Engineer: The target is a TonB C-terminal domain-containing protein from Flavobacterium: MIIITSCQKESSKPAIVNPPLKVKKEAPKKTVFEYGVDENDKEIYNRTLVDSSPEYPGGINKFNIFLTKTYVMPKEAVENEAMGGIFTSFVIEKDGTLSQIKLLRDFGYGSGEELVRVLKLSPNWTPALKGGKRVRYIYSFPFYVK

The starting binder is an antibody Fv: VH: QVQLQESGPGLVKPSETLSLTCTVSGFEINSGLLHWVRQAPGKGLEWLGVIDLAGYTQYNTPFTSRLTISVDTSKNQFSLKLSSVTAADTAVYYCARYDDKEEDHWGQGTLVTVSS VL: EIVLTQSPDFQSVTPKEKVTITCRASQSTGNQLHWYQQKPDQSPKLLIKHIKQRVSGIPSRFSGSGSGTDFTLTINSLEAEDAATYYCQQTYKFDLTFGQGTKLEIK

Backbone model:
Amino acid sequence: MIIITSCQKESSKPAIVNPPLKVKKEAPKKTVFEYGVDENDKEIYNRTLVDSSPEYPGGINKFNIFLTKTYVMPKEAVENEAMGGIFTSFVIEKDGTLSQIKLLRDFGYGSGEELVRVLKLSPNWTPALKGGKRVRYIYSFPFYVK
Amino acid sequence: QVQLQESGPGLVKPSETLSLTCTVSGFEINSGLLHWVRQAPGKGLEWLGVIDLAGYTQYNTPFTSRLTISVDTSKNQFSLKLSSVTAADTAVYYCARYDDKEEDHWGQGTLVTVSS
Amino acid sequence: EIVLTQSPDFQSVTPKEKVTITCRASQSTGNQLHWYQQKPDQSPKLLIKHIKQRVSGIPSRFSGSGSGTDFTLTINSLEAEDAATYYCQQTYKFDLTFGQGTKLEIK
């Protein structure tokens, strides 16, 4: 039960902050998982430092659908008519798993903990690439509820 | 323990850019949100903006055209740049974090005076 | 923008008395309403988060209450060290906002 409030005048559309990529249609490439890994590279990269960004299976629209369908507004939040933005970050590991899921801000009533639960159910992403190698990547986004 | 320290010039000329750095130190280099807050002499607190380690930012609306907040993860440093300053930008500038143990941490603040 | 209006702006208080500071929001803040104390020449310090949750180490004489748009910070038996400026803050919506502050002085 995630709704954009009746305020179509809210400052912005619901947004996944790390940008939706406009994906060009390309010939099939070597899968991202066929690229190697430097086991000694422990660094976590952000968007500006990588050659290829990580991707949820099927792209950003599928990620939005996954979140919207899986998120359950907590009972206390419903009872208090609470709504708002939830801000999280997480690491997309070299194998595409999500780790270090951190709740940065929520609107209380268990709203953020529910998003953390949902993110733990995520399928593996395609990892980021840098210099022909899979790398760790930090992703952050706001998720607006109600 | 986590500590925050603001640094930068204490005097900036009108129309120039105010530039500050917040350095985070201590055992836990937390990935929480870092806020910039200022306080003009004898006035209240004013929230300027927030940033996380992934570079997500949100700015207080009146400042969106003049304010840039950035992060250098390799140095545990967060920066504030405020362009086209006037005397109204004279204030004590604070960086602050709210960590995952729900405790706040503030720098000591640094006074920036905008004067010819 | 959610505007927070505190009352009073200033209060001179006798030690051991009860002090009440109010914060009125222009729209609901849910439970994302917090109280800060700032002593002269010091950084602000969080006292109470989420309306009424006292932060570890804060004396029990401080309490918060309220809901919706009307909130109160209470100091039940004022100590001399409580002379400070007090701010409410909302973190429910960007832009994040503070009240204008309430300065307490000791008579």

Where do they meet?

Analyst: Mostly along the target's strands. Numbering each chain sequentially, heavy-chain L33 and D52 rest against target L104, heavy-chain A54 against target I138, and heavy-chain Y56 against target F87 and P142. The light chain covers target R105 and loop residues M83, F107 and Y109. None of these binders has been made or tested; structures and binding effects alike are predictions.

Engineer: Is heavy-chain I29->E, in CDR-H1, deleterious to binding?

Analyst: No, it is predicted to be advantageous. Isoleucine has no stable contact, while glutamate grazes target Q100, a suitably polar neighbor. The pose shifts, bringing heavy-chain N30 against target K102 and giving heavy-chain L53 a backbone hydrogen bond to target N46, so the benefit may be indirect. This becomes the running best.

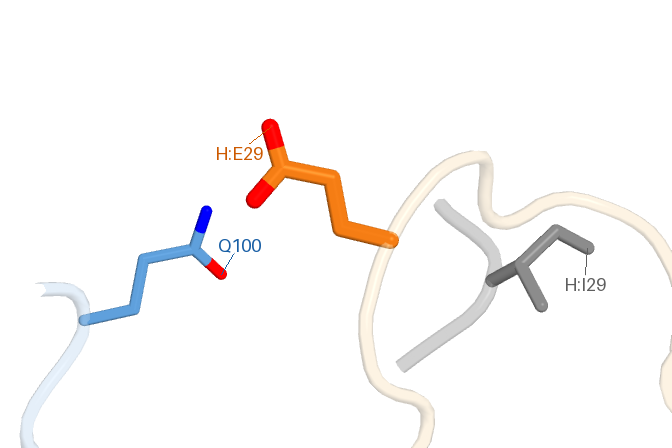
Heavy-chain I29->E near target Q100, with the old side chain gray, the new one orange and the target's residues blue. These views use one predicted model apiece and draw its polar contacts as dashes; the text follows the consensus of the predictions, so the two can differ.

Engineer: Assume heavy-chain L33->I is introduced in the same loop. Is binding predicted to drop?

Analyst: Yes, it is. Leucine lies against target L104, whereas the isoleucine design cannot be placed reliably. Both are hydrophobic, so branching nearer the backbone may spoil the fit.

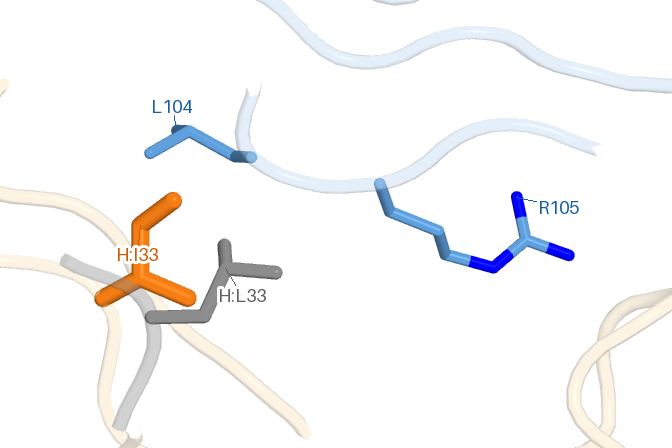
Heavy-chain L33->I overlaid on the earlier pose, with target L104 and R105.

Engineer: Would heavy-chain L33->E outcompete the running best?

Analyst: No, it is expected to lose heavily, and its placement is uncertain. A carboxylate probably makes a poor partner for nonpolar target L104. Leucine stays.

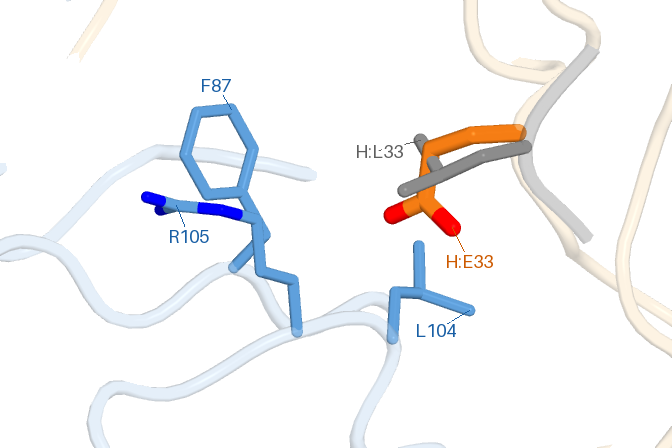
Heavy-chain L33->E overlaid on the earlier pose, with target F87, L104 and R105.

Engineer: Is heavy-chain T57->L, in CDR-H2, worse at binding than the running best?

Analyst: No, it is predicted to be roughly equivalent. Neither side chain holds a steady contact. A shifted pose sets heavy-chain A54 against target Y139 and light-chain F94 against target K9, without evident benefit, so the substitution is not kept.

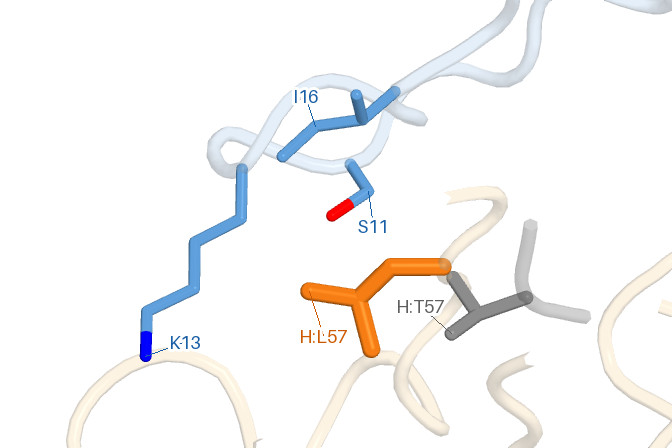
Heavy-chain T57->L with target S11, K13 and I16.

Engineer: Will the target be bound less tightly after heavy-chain L53->N and A54->F, both in CDR-H2?

Analyst: Yes, far less tightly in the prediction. The leucine backbone hydrogen-bonds to target N46, and the alanine backbone to target R47, with alanine also nestling against target I138. The new design has no dependable pose. Phenylalanine may crowd the site, but this pair cannot separate the two effects.

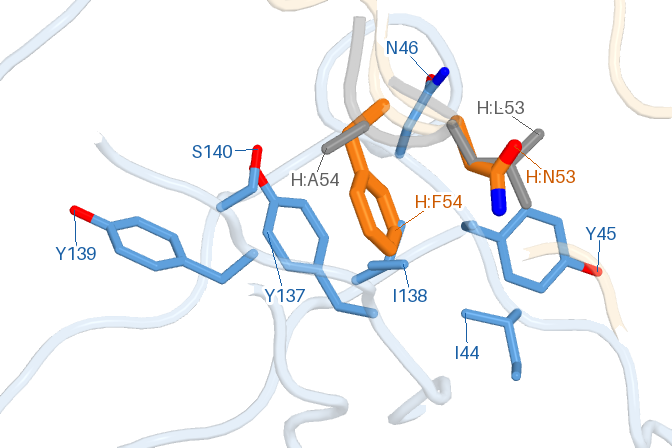
Heavy-chain L53->N and A54->F overlaid on the earlier pose, with target N46, I138 and Y139.

Engineer: Is the effect of heavy-chain N30->F in CDR-H1, with Y56->R in CDR-H2, positive, negative or null for affinity?

Analyst: Strongly negative, as computed, with no trustworthy pose. Asparagine touches target K102 and I138 and makes a backbone hydrogen bond to that lysine, while tyrosine covers target F87 and P142. Disturbing either patch could be responsible.

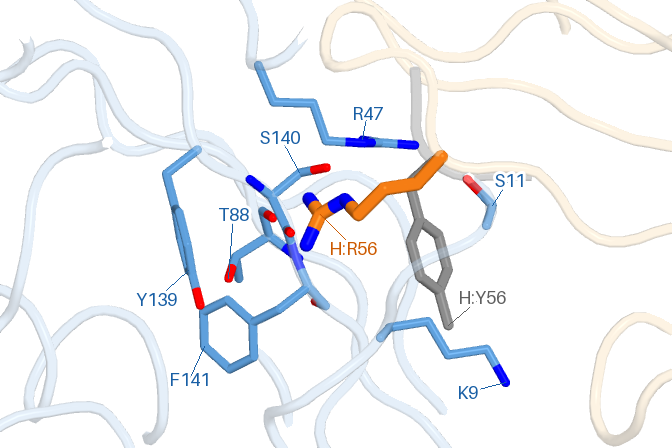
Heavy-chain Y56->R from the paired design, overlaid on the earlier pose, with target R47, Y139 and S140.

Engineer: Is heavy-chain Y56->R deleterious by itself?

Analyst: Yes, it is predicted to be severely so, again leaving the pose unresolved. An aromatic ring plausibly suits the nonpolar rings of target F87 and P142 better than a flexible, charged side chain. This could account for the preceding loss, so the effect of heavy-chain N30->F remains unknown.

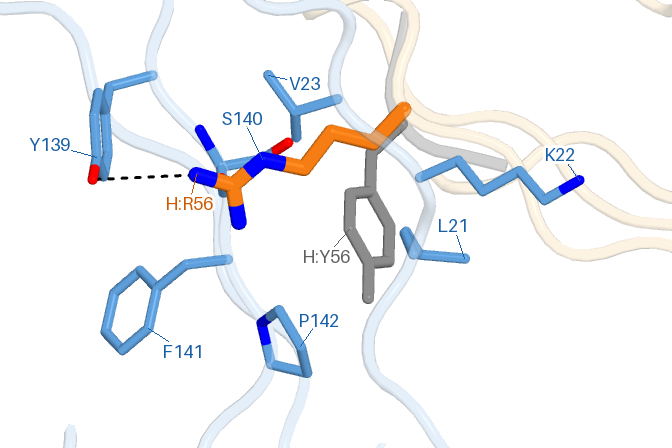
Heavy-chain Y56->R with target S140, F141 and P142.

Engineer: Assume heavy-chain A54->V is introduced alone. Is binding predicted to drop?

Analyst: Yes, sharply, and no reliable pose emerges. Alanine sits against target I138 with its backbone bonded to target R47, and there may be no room for valine's extra methyl groups. That reading also fits the earlier design with phenylalanine here.

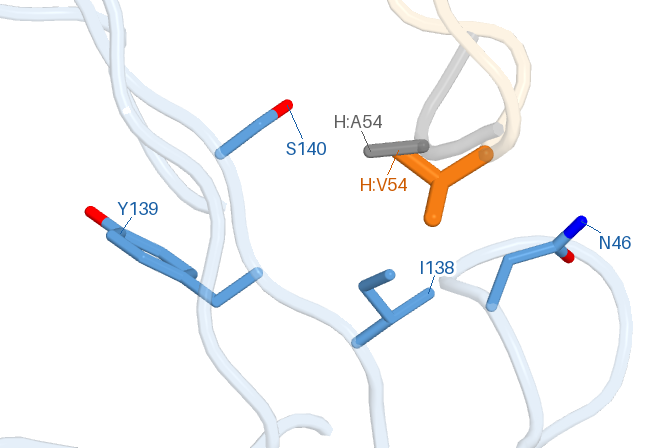
Heavy-chain A54->V with target N46, I138, Y139 and S140.

Engineer: Would heavy-chain G55->F in CDR-H2, with light-chain Y92->F in CDR-L3, outcompete the running best?

Analyst: Yes, the prediction suggests it would. Glycine offers only a backbone hydrogen bond to target R47, whereas heavy-chain F55 spreads its ring over target N46, R47 and T48. Light-chain Y92 hydrogen-bonds to the backbone of target M83, bonds through its own backbone to target R105, and touches target F107. Lacking the hydroxyl, light-chain F92 instead lies against target M83 and G84.

The pose moves too. Heavy-chain A54 reaches target Y139, and light-chain N31 meets target A82 and bonds to the backbone of target F107, while heavy-chain L53 and light-chain T91 lose their backbone bonds to the target. Both substitutions carry forward, and neither can take sole credit.

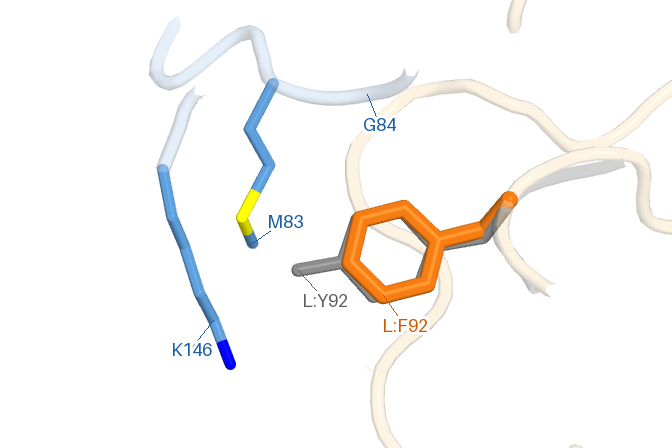
Light-chain Y92->F with target M83, G84 and K146.

Engineer: Is light-chain F92->T worse at binding than this running best?

Analyst: Yes, it is modelled as worse. Threonine gives up the packing against target M83 and G84 and only brushes target Y144. It is probably too small to cover that surface, and phenylalanine stays.

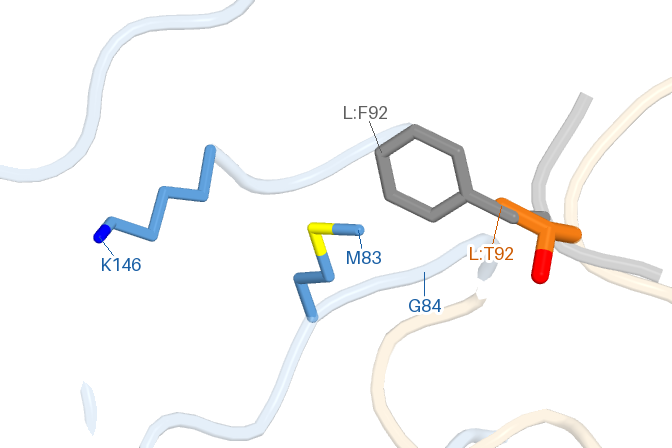
Light-chain F92->T with target M83, G84 and K146.

Engineer: Will the target be bound less tightly after heavy-chain Y56->L and T57->A?

Analyst: Yes, predicted binding is far weaker, and the pose is uncertain. Leucine may not replace tyrosine's flat face against target F87 and P142. Threonine has no lasting contact, but its replacement could matter too.

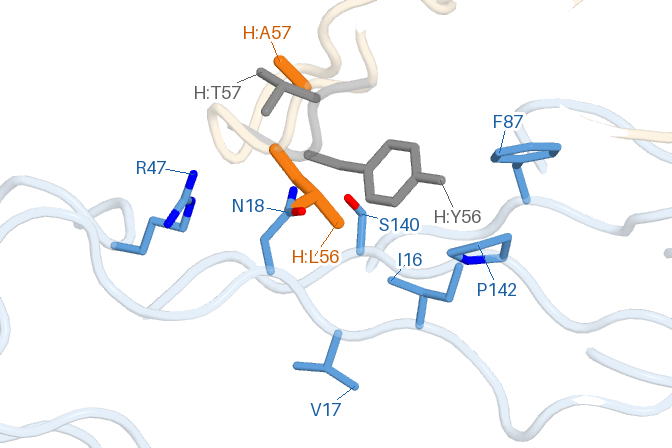
Heavy-chain Y56->L and T57->A overlaid on the earlier pose, with target R47, F87 and P142.

Engineer: Is the effect of heavy-chain T57->A alone positive, negative or null?

Analyst: Strongly negative for computed affinity, with no convincing pose. The contacts do not explain this, since threonine has no steady one to lose. The preceding loss therefore cannot be pinned on heavy-chain Y56->L.

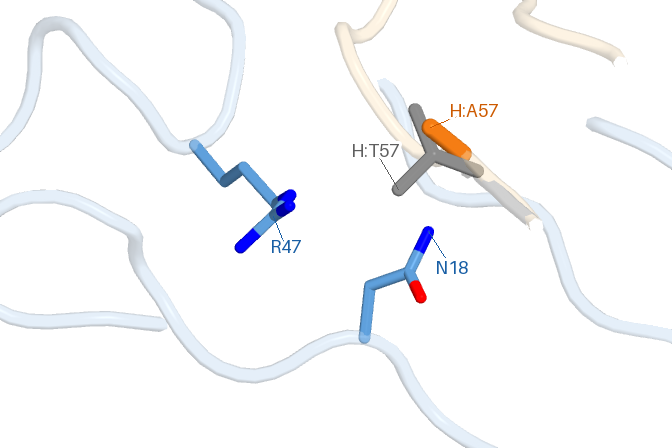
Heavy-chain T57->A overlaid on the earlier pose, with target N18 and R47.

Engineer: Is heavy-chain T57->Q deleterious to binding?

Analyst: No, it is predicted to be highly advantageous. Where threonine has no stable partner, the longer, polar glutamine just reaches target R47. As the pose adjusts, heavy-chain E28 forms a salt bridge with target K102 and heavy-chain L53 regains its backbone bond to target N46. These gains may outweigh the positive charge of heavy-chain R97 approaching target K102. This becomes the running best.

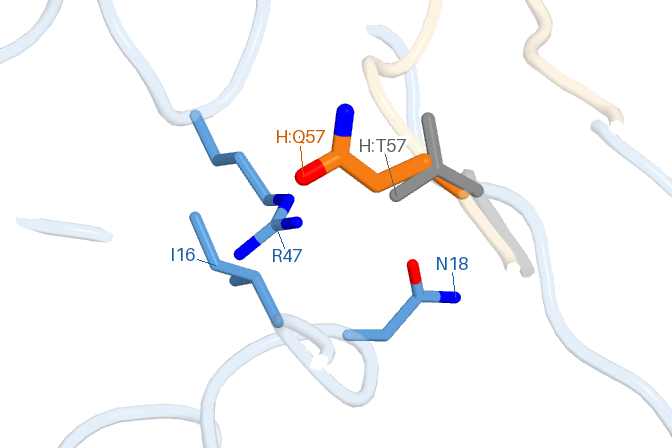
Heavy-chain T57->Q with target I16, N18 and R47.

Engineer: Assume heavy-chain D52->F and F55->G are introduced in CDR-H2. Is binding predicted to drop?

Analyst: Yes, steeply, and the design cannot be placed with confidence. Phenylalanine cannot reproduce aspartate's hydrogen bond to target S140, and glycine removes the ring lying against target R47 and T48. Either loss, or both, could be the cause.

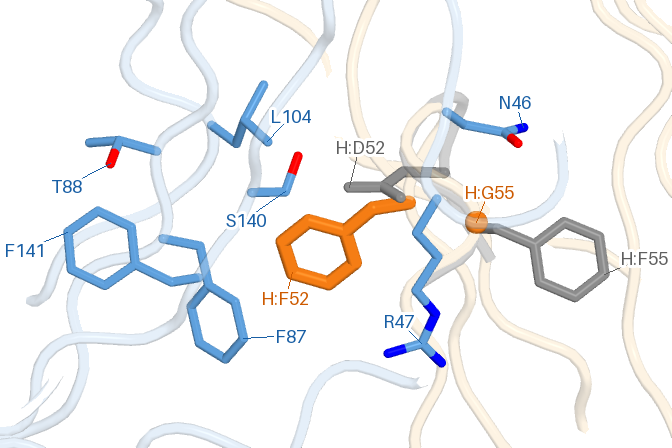
Heavy-chain D52->F and F55->G with target N46, R47, L104 and S140.

Engineer: Which design ranks best overall?

Analyst: The one combining heavy-chain I29->E, G55->F and T57->Q with light-chain Y92->F. It has a confidently modelled interface and is predicted to bind far better than the start: VH: QVQLQESGPGLVKPSETLSLTCTVSGFEENSGLLHWVRQAPGKGLEWLGVIDLAFYQQYNTPFTSRLTISVDTSKNQFSLKLSSVTAADTAVYYCARYDDKEEDHWGQGTLVTVSS VL: EIVLTQSPDFQSVTPKEKVTITCRASQSTGNQLHWYQQKPDQSPKLLIKHIKQRVSGIPSRFSGSGSGTDFTLTINSLEAEDAATYYCQQTFKFDLTFGQGTKLEIK

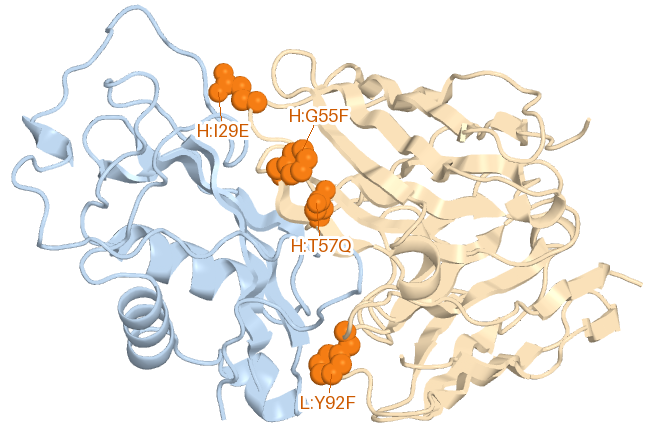
The whole final complex, with the target pale blue, the binder pale orange and side chains that differ from the start as orange spheres.

Engineer: What does this target want from a binder?

Analyst: The predictions favor a closely fitted CDR-H2: heavy-chain D52 to hydrogen-bond with target S140, small A54 against target I138, aromatic F55 over target R47 and T48, aromatic Y56 on target F87 and P142, and polar Q57 near target R47. In CDR-H1, they favor heavy-chain L33, which ends up against target F87, and acidic heavy-chain E28 and E29, paired with target K102 and Q100. Light-chain F92 supplies a ring for target M83 and G84, though its advantage over tyrosine is seen only alongside heavy-chain F55.

On the heavy chain, they disfavor isoleucine or glutamate at position 33, extra bulk at 54, arginine at 56, and alanine at 57, a position that matters despite making little direct contact.